# An antibody Fv against a bacterial thioredoxin family protein

A tryptophan, with its broad indole ring, is the landmark of this site, set in a helical stretch among both greasy and charged neighbours. The target is a thioredoxin family protein from an Acidimicrobiia bacterium. All structures and binding outcomes here are computed, not measured.

Target sequence: MIELLRVDDCPACDETAGRLADLVIAHTVRSVSANELPPGTAAPVILDGDKTISGSELSAYLAGLGKLMADWDRFQSDACYLDDDGEVC

Starting Fv: VH: QVQLKESGPGLVAPSQSLSITCTVSGFSADYILDNWIRQPPGKGLEWLGMILSGGNIHYNSALKSRLSITKDNSKSQVFLKMNSLQTDDTARYYCARIIFLPSSVRIESYWGQGTLVTVSA VL: DIQMTQTTSSLSASLGDRVTISCRASHDVEDYLNWYQQKPDGTLKLLIYYADELESGVPSRFSGSGSGTDYSLTISNLEQEDVATYFCQQTYSASITFGGGTKLEIK

In silico complex, binder last:
Amino acid sequence: MIELLRVDDCPACDETAGRLADLVIAHTVRSVSANELPPGTAAPVILDGDKTISGSELSAYLAGLGKLMADWDRFQSDACYLDDDGEVC
Amino acid sequence: QVQLKESGPGLVAPSQSLSITCTVSGFSADYILDNWIRQPPGKGLEWLGMILSGGNIHYNSALKSRLSITKDNSKSQVFLKMNSLQTDDTARYYCARIIFLPSSVRIESYWGQGTLVTVSA
Amino acid sequence: DIQMTQTTSSLSASLGDRVTISCRASHDVEDYLNWYQQKPDGTLKLLIYYADELESGVPSRFSGSGSGTDYSLTISNLEQEDVATYFCQQTYSASITFGGGTKLEIK
């Protein structure tokens, strides 16, 4: 389960929460005080299984998650696209 | 941990139907694609189709009229049926499970060893 | 359907070499491009997914590159265990297709 740890008055936390919501993926958001964050991290922090993602790693993590979910959604959809041979379904 | 095993007829006469069972052991996941692939002797891989954990099914467009993929989740089995076999359908038939792991931001792929099906008069 | 072309059907190289295997798609596959290894005993293994993502347990001497219609698999510091046939696969379309394969031998 993906969990977002956030603090109050945190624009970066708001942005990250919005990106997770846009991905339509199961996650929780937990508000904590700064001293409750994993050592050496600053909010926002994503807990993903046994991984802790924060700081400079956060953007790449969200991009990778987005690509994986988009790939799954493509196969769940009956949507077609057009190529040289016409419509491909 | 995840293991797949194909079970099929071995030898089949032309014009008959092929039925192969893929039995999957290991953990369950929310985002699963179960694929069927074949490889004629000395040739490359040809994807036949897949069934998703959500129930959607996709087939190789050139073979679609002859293929049927179904599953039985209670037995952890996926089934391939192919009609109207000809000698050029002789191949090793594989099942493969692709697992999307959003919580780890990665994909896992597991293949059976394949089962040889020979179509001969 | 999207056609995947591996123009080199076989190649031979020496231990320690760097080799590059090419794959061309008939349509832009938007990095939905995988590489598979098939050992001589028939065993299949995913190496690279999404053009450049290394599957868990795959040695770092394997790498993927490319975009659009042109993709490559590079093996650095070639080892004897790398003797195999390598297939590219597109998953952009729900009608999935493989390249014809490139057989790698050590001379």

Numbering runs sequentially along each chain rather than following an antibody scheme. Each mutant is built from and compared with the current lead, initially the starting Fv.

## Mutant 1

Q: Good or bad for binding: tyrosine in place of heavy Val105, with tryptophan in place of light Tyr32?

A: Very bad, by prediction. In the current lead, Val105 of CDR-H3 nestles against target Tyr61, Gly64 and Leu65, while Tyr32 of CDR-L1 lies against target Asp71 and Arg74. The mutant cannot be placed reliably. Both side chains grow, so crowding is plausible, but neither can be singled out.

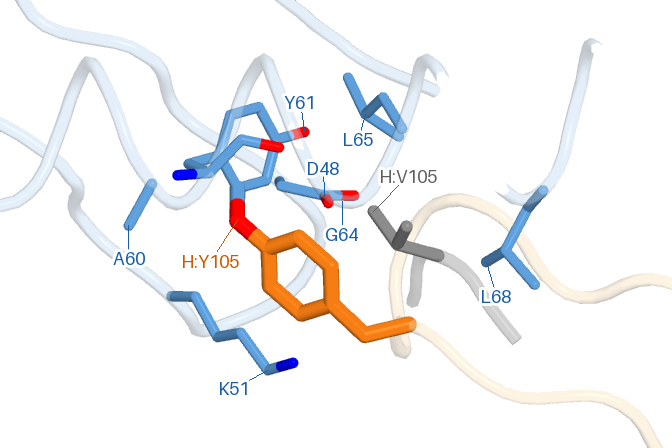
Tyrosine in place of heavy Val105 near target Tyr61, Gly64 and Leu65, with the old side chain gray, the new one orange and target residues blue. These views use one predicted model apiece and draw its polar contacts as dashes; only those that persist from model to model count as bonds in the text.

## Mutant 2

Q: Should I worry about threonine in place of heavy Leu52, glycine in place of heavy Ser104 and tyrosine in place of heavy Arg106?

A: Yes, binding is predicted to worsen. Leu52 of CDR-H2 covers target Trp72, Phe75 and Gln76, whereas the two CDR-H3 residues only graze the target. No dependable complex emerges. Small, polar threonine may cover the aromatic rings poorly, though its effect is not isolated.

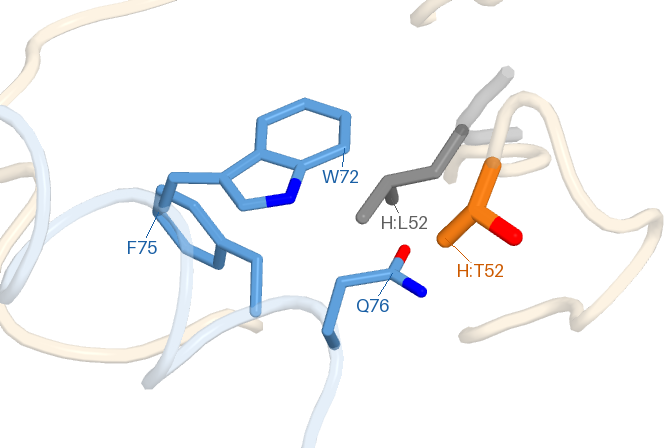
Threonine in place of heavy Leu52, overlaid on the earlier pose beside target Trp72, Phe75 and Gln76.

## Mutant 3

Q: Does tyrosine in place of heavy Phe100 reduce affinity?

A: No, predicted affinity increases. This CDR-H3 ring still rests against target Leu68, Asp71 and Trp72, and the added hydroxyl hydrogen-bonds to Asp71. Gaining a polar partner without sacrificing packing probably explains the benefit. Heavy Asn56 also gains hydrogen bonds to the target backbone, and light Ala94 meets target Phe75. This mutant becomes the current lead.

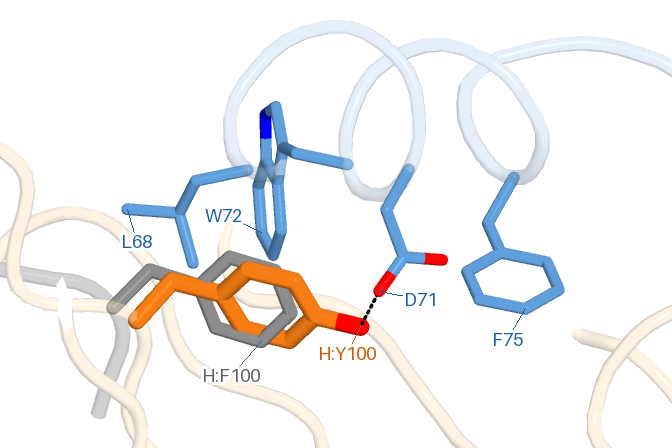
Tyrosine in place of heavy Phe100 among target Leu68, Asp71, Trp72 and Phe75.

## Mutant 4

Q: Quick check on leucine in place of heavy Pro102, with glycine in place of heavy Ser104: gain, loss or wash?

A: A predicted gain. Proline touches target Leu68 and Met69, and leucine extends that hydrophobic contact to Ile25 and Leu65. Ser104 only brushes target Lys51, but the Gly104 backbone hydrogen-bonds to target Asp48, which heavy Ser103 now engages too. Fuller packing and a more pliable loop may both contribute. Both substitutions enter the current lead.

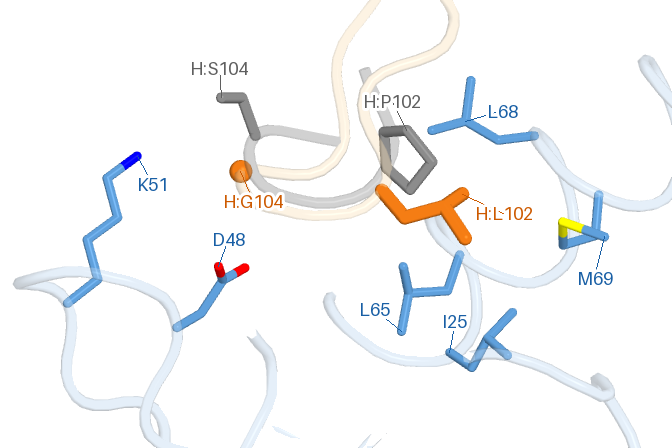
Leucine in place of heavy Pro102 and glycine in place of heavy Ser104, with target Ile25, Asp48, Leu65, Leu68 and Met69.

## Mutant 5

Q: Good or bad for binding: arginine in place of heavy Gly104?

A: Very bad, in the model. Despite its positive charge, arginine merely skims target Asp48, Gly49 and Asp50. The hydrogen bonds to Asp48 from the 104 backbone and from heavy Ser103 disappear, suggesting that a side chain here disturbs the loop's fit.

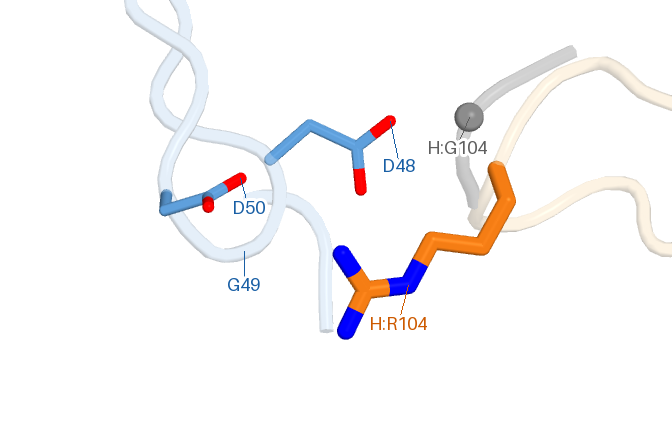
Arginine in place of heavy Gly104 beside target Asp48, Gly49 and Asp50.

## Mutant 6

Q: Might binding suffer with valine in place of heavy Ile32, serine in place of light Glu30 and aspartate in place of light Tyr92?

A: No, it is predicted to improve. Heavy position 32 stays at the fringe of target Trp72, and light position 30 has no steady contact either way. In CDR-L3, Asp92 keeps the backbone hydrogen bond to target Arg74 but gives up tyrosine's contact with Tyr81.

Meanwhile, CDR-H2 trades contacts around target Gln76 for new ones: heavy Asn56 meets target Ala79, and heavy Ile57 lies against target Cys80, hydrogen-bonding backbone to backbone. This rearrangement may supply the gain, though no single substitution can claim it. All three join the current lead.

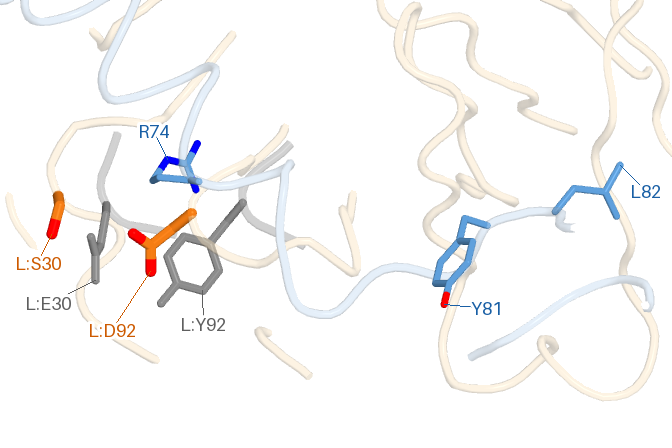
Aspartate in place of light Tyr92 and serine in place of light Glu30, with target Arg74, Tyr81 and Leu82.

## Mutant 7

Q: Does proline in place of heavy Gly55, with tryptophan in place of heavy Ile107, reduce affinity?

A: Yes, predicted affinity falls sharply. Where glycine hardly reaches the target, Pro55 meets Tyr81 and forms a backbone hydrogen bond with Leu82. Trp107 keeps isoleucine's contact with target Leu68, while heavy Tyr31 loses target Met69. These contacts do not explain so large a drop; loop strain or crowding might.

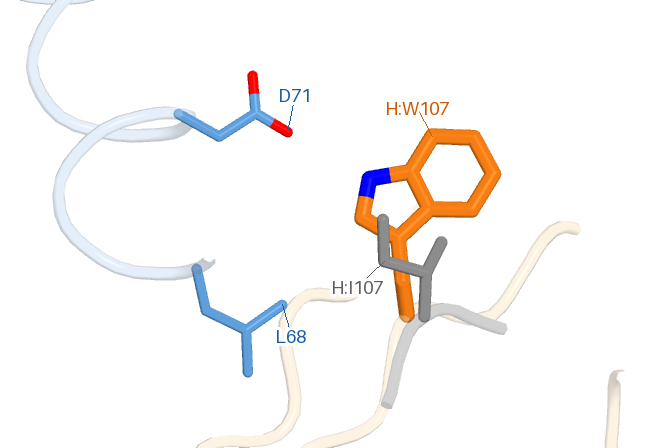
Tryptophan in place of heavy Ile107 near target Leu68 and Asp71.

## Mutant 8

Q: Gain, loss or wash: tyrosine in place of heavy His58, with tryptophan in place of light Tyr32?

A: A predicted loss. Tyr58 retains histidine's contacts with target Phe75 and Ala79 and adds a hydrogen bond to the Ser77 backbone. Trp32 adds target Lys67 to Asp71 and Arg74. However, heavy Leu33 and light Ala94 both lose target Phe75. Loosening the enclosure of that ring may outweigh the new contacts.

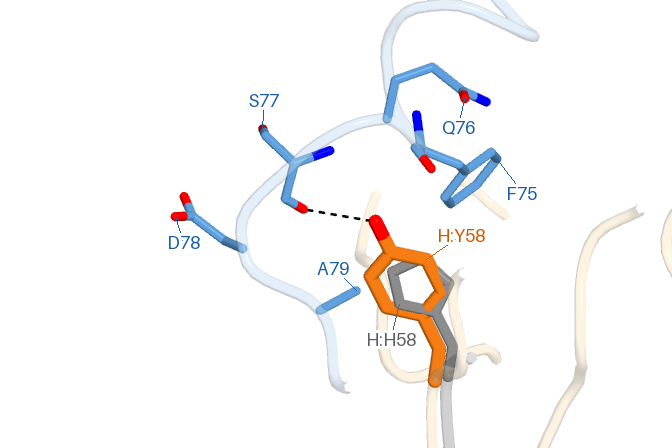
Tyrosine in place of heavy His58 beside target Phe75, Ser77 and Ala79.

## Mutant 9

Q: Good or bad for binding: asparagine in place of both heavy Tyr100 and heavy Arg106?

A: The prediction is very bad. Asn100 touches target Leu68, but tyrosine's hydrogen bond to Asp71 and its packing against Asp71 and Trp72 are gone. Position 106 remains marginal to Leu68. The missing ring and hydroxyl are the likelier cause, since a short amide cannot span the same space.

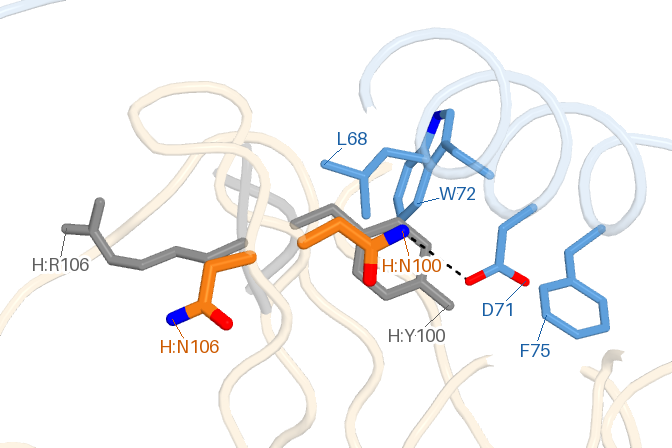
Asparagine in place of heavy Tyr100 and Arg106, with target Leu68, Asp71, Trp72 and Phe75.

## Mutant 10

Q: I'm worried about serine in place of heavy Gly104. Should I be?

A: Yes, predicted binding is far worse. Restoring serine leaves only glancing contact with target Asp48 and Lys51, and neither position 104 nor heavy Ser103 still hydrogen-bonds to Asp48. Since small serine and large arginine cause the same loss, the loop probably needs glycine's backbone freedom or its lack of a side chain.

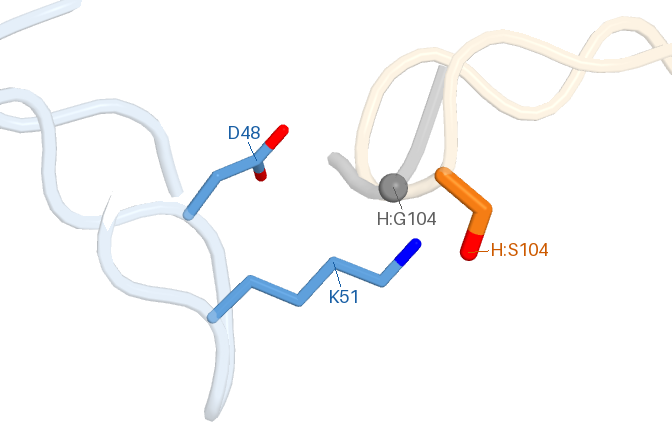
Serine in place of heavy Gly104 near target Asp48 and Lys51.

## Mutant 11

Q: Does asparagine in place of heavy Ser103 reduce affinity?

A: Yes, steeply, according to the prediction. Serine hydrogen-bonds to target Asp48, whereas the mutant yields no trustworthy binding geometry. Asparagine can also donate hydrogen bonds, so its greater bulk and different reach may be the problem.

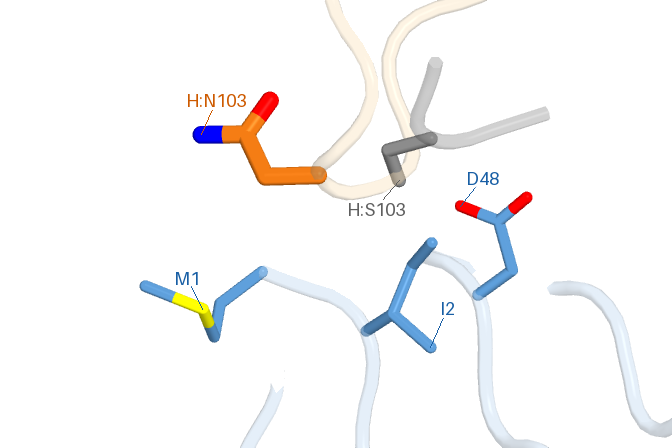
Asparagine in place of heavy Ser103 near target Met1, Ile2 and Asp48.

## Mutant 12

Q: Quick check on proline in place of heavy Val32, arginine in place of heavy Leu33 and glycine in place of heavy Tyr100: gain, loss or wash?

A: A large predicted loss, with no reliable placement. Val32 is peripheral, but Leu33 of CDR-H1 presses against target Trp72 and Phe75, and Tyr100 engages Asp71 and Trp72. Putting charge into that greasy patch, removing a ring or constraining CDR-H1 with proline could each do harm.

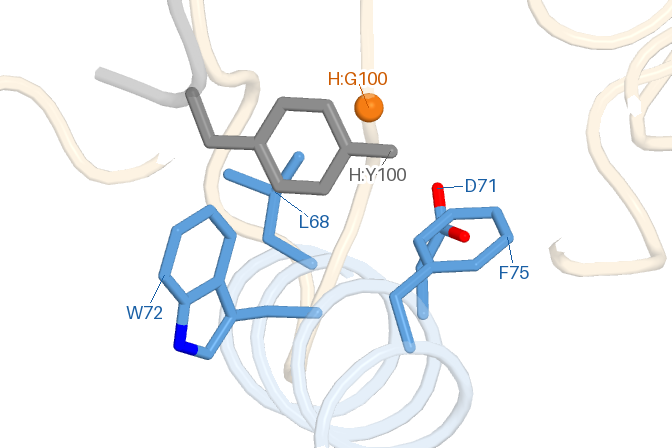
Glycine in place of heavy Tyr100, overlaid on the earlier pose with target Leu68, Asp71, Trp72 and Phe75.

## Mutant 13

Q: Good or bad for binding: aspartate in place of heavy Asn56, glycine in place of heavy Tyr100 and proline in place of light Thr91?

A: Very bad, as modelled, and the complex is too uncertain to read. In the current lead, Asn56 hydrogen-bonds to the target Gln76 backbone, Tyr100 to target Asp71, and the Thr91 backbone to target Arg74. Aspartate lacks the amide donor, glycine removes the ring and hydroxyl, and proline restricts the backbone. Any of these could be responsible.

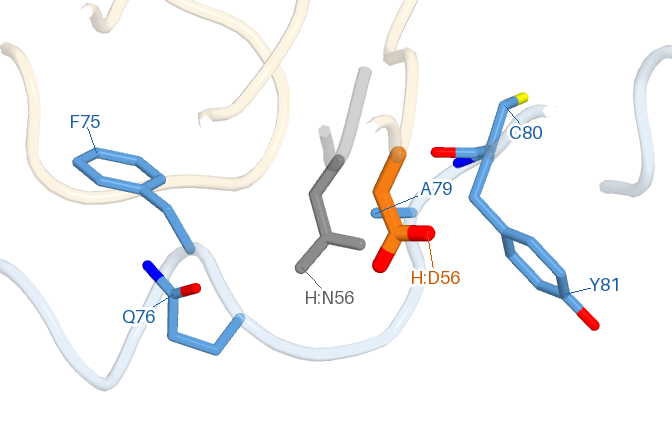
Aspartate in place of heavy Asn56, overlaid on the earlier pose near target Phe75, Gln76 and Ala79.

## Mutant 14

Q: Is there cause for concern with arginine in place of heavy Tyr31, threonine in place of heavy Val32 and tyrosine in place of light Asp92?

A: Yes, binding is expected to weaken. Arg31 keeps target Trp72 but loses Met69, and position 32 remains peripheral. Tyr92 preserves the backbone bond to target Arg74 and reaches Asp85. Heavy Asn56 and Ile57 lose target Ala79 and Cys80, reversing the rearrangement in mutant 6. Both mutants alter light position 92, hinting that it influences this target loop, but neither isolates it.

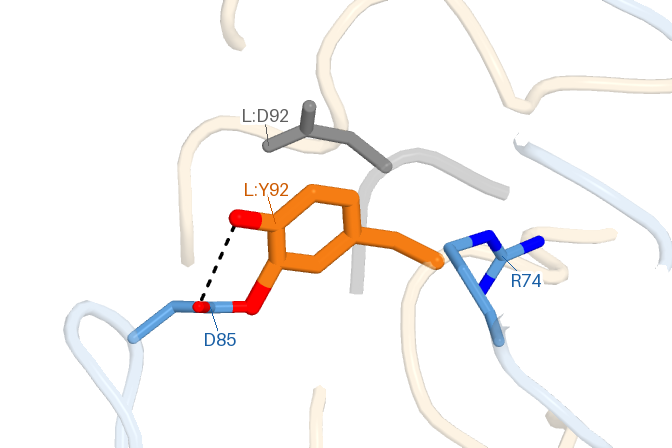
Tyrosine in place of light Asp92 with target Arg74 and Asp85.

## Mutant 15

Q: Does threonine in place of heavy Ile107 reduce affinity?

A: Yes, computed affinity decreases. Isoleucine sits against target Leu68, which the shorter, more polar threonine scarcely reaches. Heavy Val105 picks up Leu68, but light Tyr50 loses its hydrogen bond to target Asp71. A medium-sized hydrophobic side chain seems to fit best here.

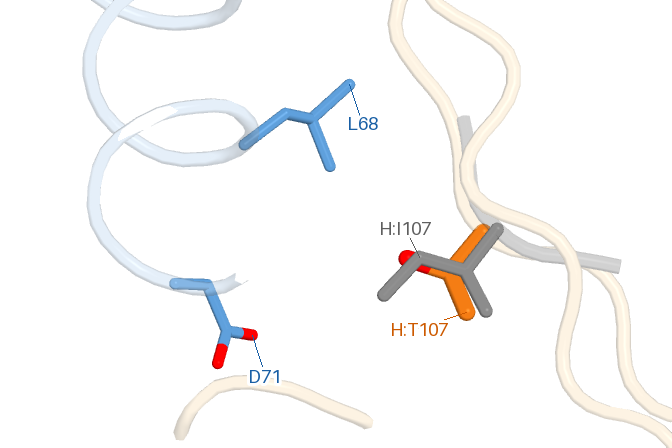
Threonine in place of heavy Ile107 near target Leu68 and Asp71.

## Mutant 16

Q: Gain, loss or wash: leucine in place of heavy Tyr31?

A: A wash, by prediction. Leucine maintains the contact with target Trp72 and gives up Met69, suggesting that the latter adds little from this position. The current lead keeps tyrosine.

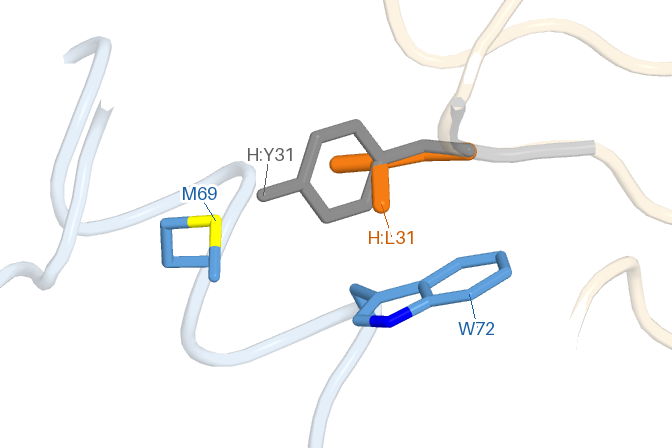
Leucine in place of heavy Tyr31 beside target Met69 and Trp72.

## What the target wants

The best design is mutant 6, which is predicted to bind far better than the starting Fv, with a confidently modelled interface. It carries the new heavy Val32, Tyr100, Leu102 and Gly104, and light Ser30 and Asp92.

Final Fv: VH: QVQLKESGPGLVAPSQSLSITCTVSGFSADYVLDNWIRQPPGKGLEWLGMILSGGNIHYNSALKSRLSITKDNSKSQVFLKMNSLQTDDTARYYCARIIYLLSGVRIESYWGQGTLVTVSA VL: DIQMTQTTSSLSASLGDRVTISCRASHDVSDYLNWYQQKPDGTLKLLIYYADELESGVPSRFSGSGSGTDYSLTISNLEQEDVATYFCQQTDSASITFGGGTKLEIK

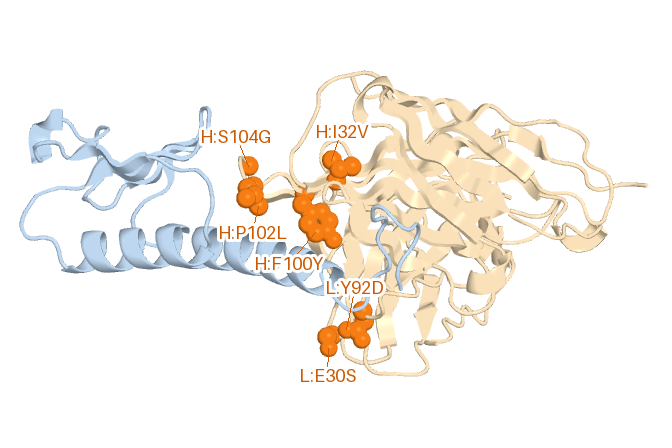
The final complex, with the target pale blue, the binder pale orange and side chains that differ from the start as orange spheres.

The predictions favor hydrophobic cover for the target's helical face. Heavy Leu33, Met50 and Leu52 gather around the Trp72 and Phe75 patch, while heavy Leu102, Val105 and Ile107 cover the surface around Leu65 and Leu68. Heavy position 31 accepts either tyrosine or leucine.

They also favor precisely placed hydrogen bonds. Heavy position 100 does best with tyrosine, whose ring meets target Trp72 and whose hydroxyl joins light Tyr50 at target Asp71. Target Asp48 is best served by serine at heavy 103 and glycine at heavy 104. Less directly tested are the light 91 and 92 backbone bonds to target Arg74, and the contacts of heavy Asn56 through Tyr59 with target Phe75, Gln76, Ala79, Cys80 and Glu87.

The clearest things to avoid are a side chain at heavy 104, asparagine at heavy 103 and a small polar residue at heavy 107. Mutants that remove the ring at heavy 100 or put tryptophan at light 32 also fare poorly, though always alongside other substitutions. Extra bulk and extra contacts do not by themselves improve predicted binding.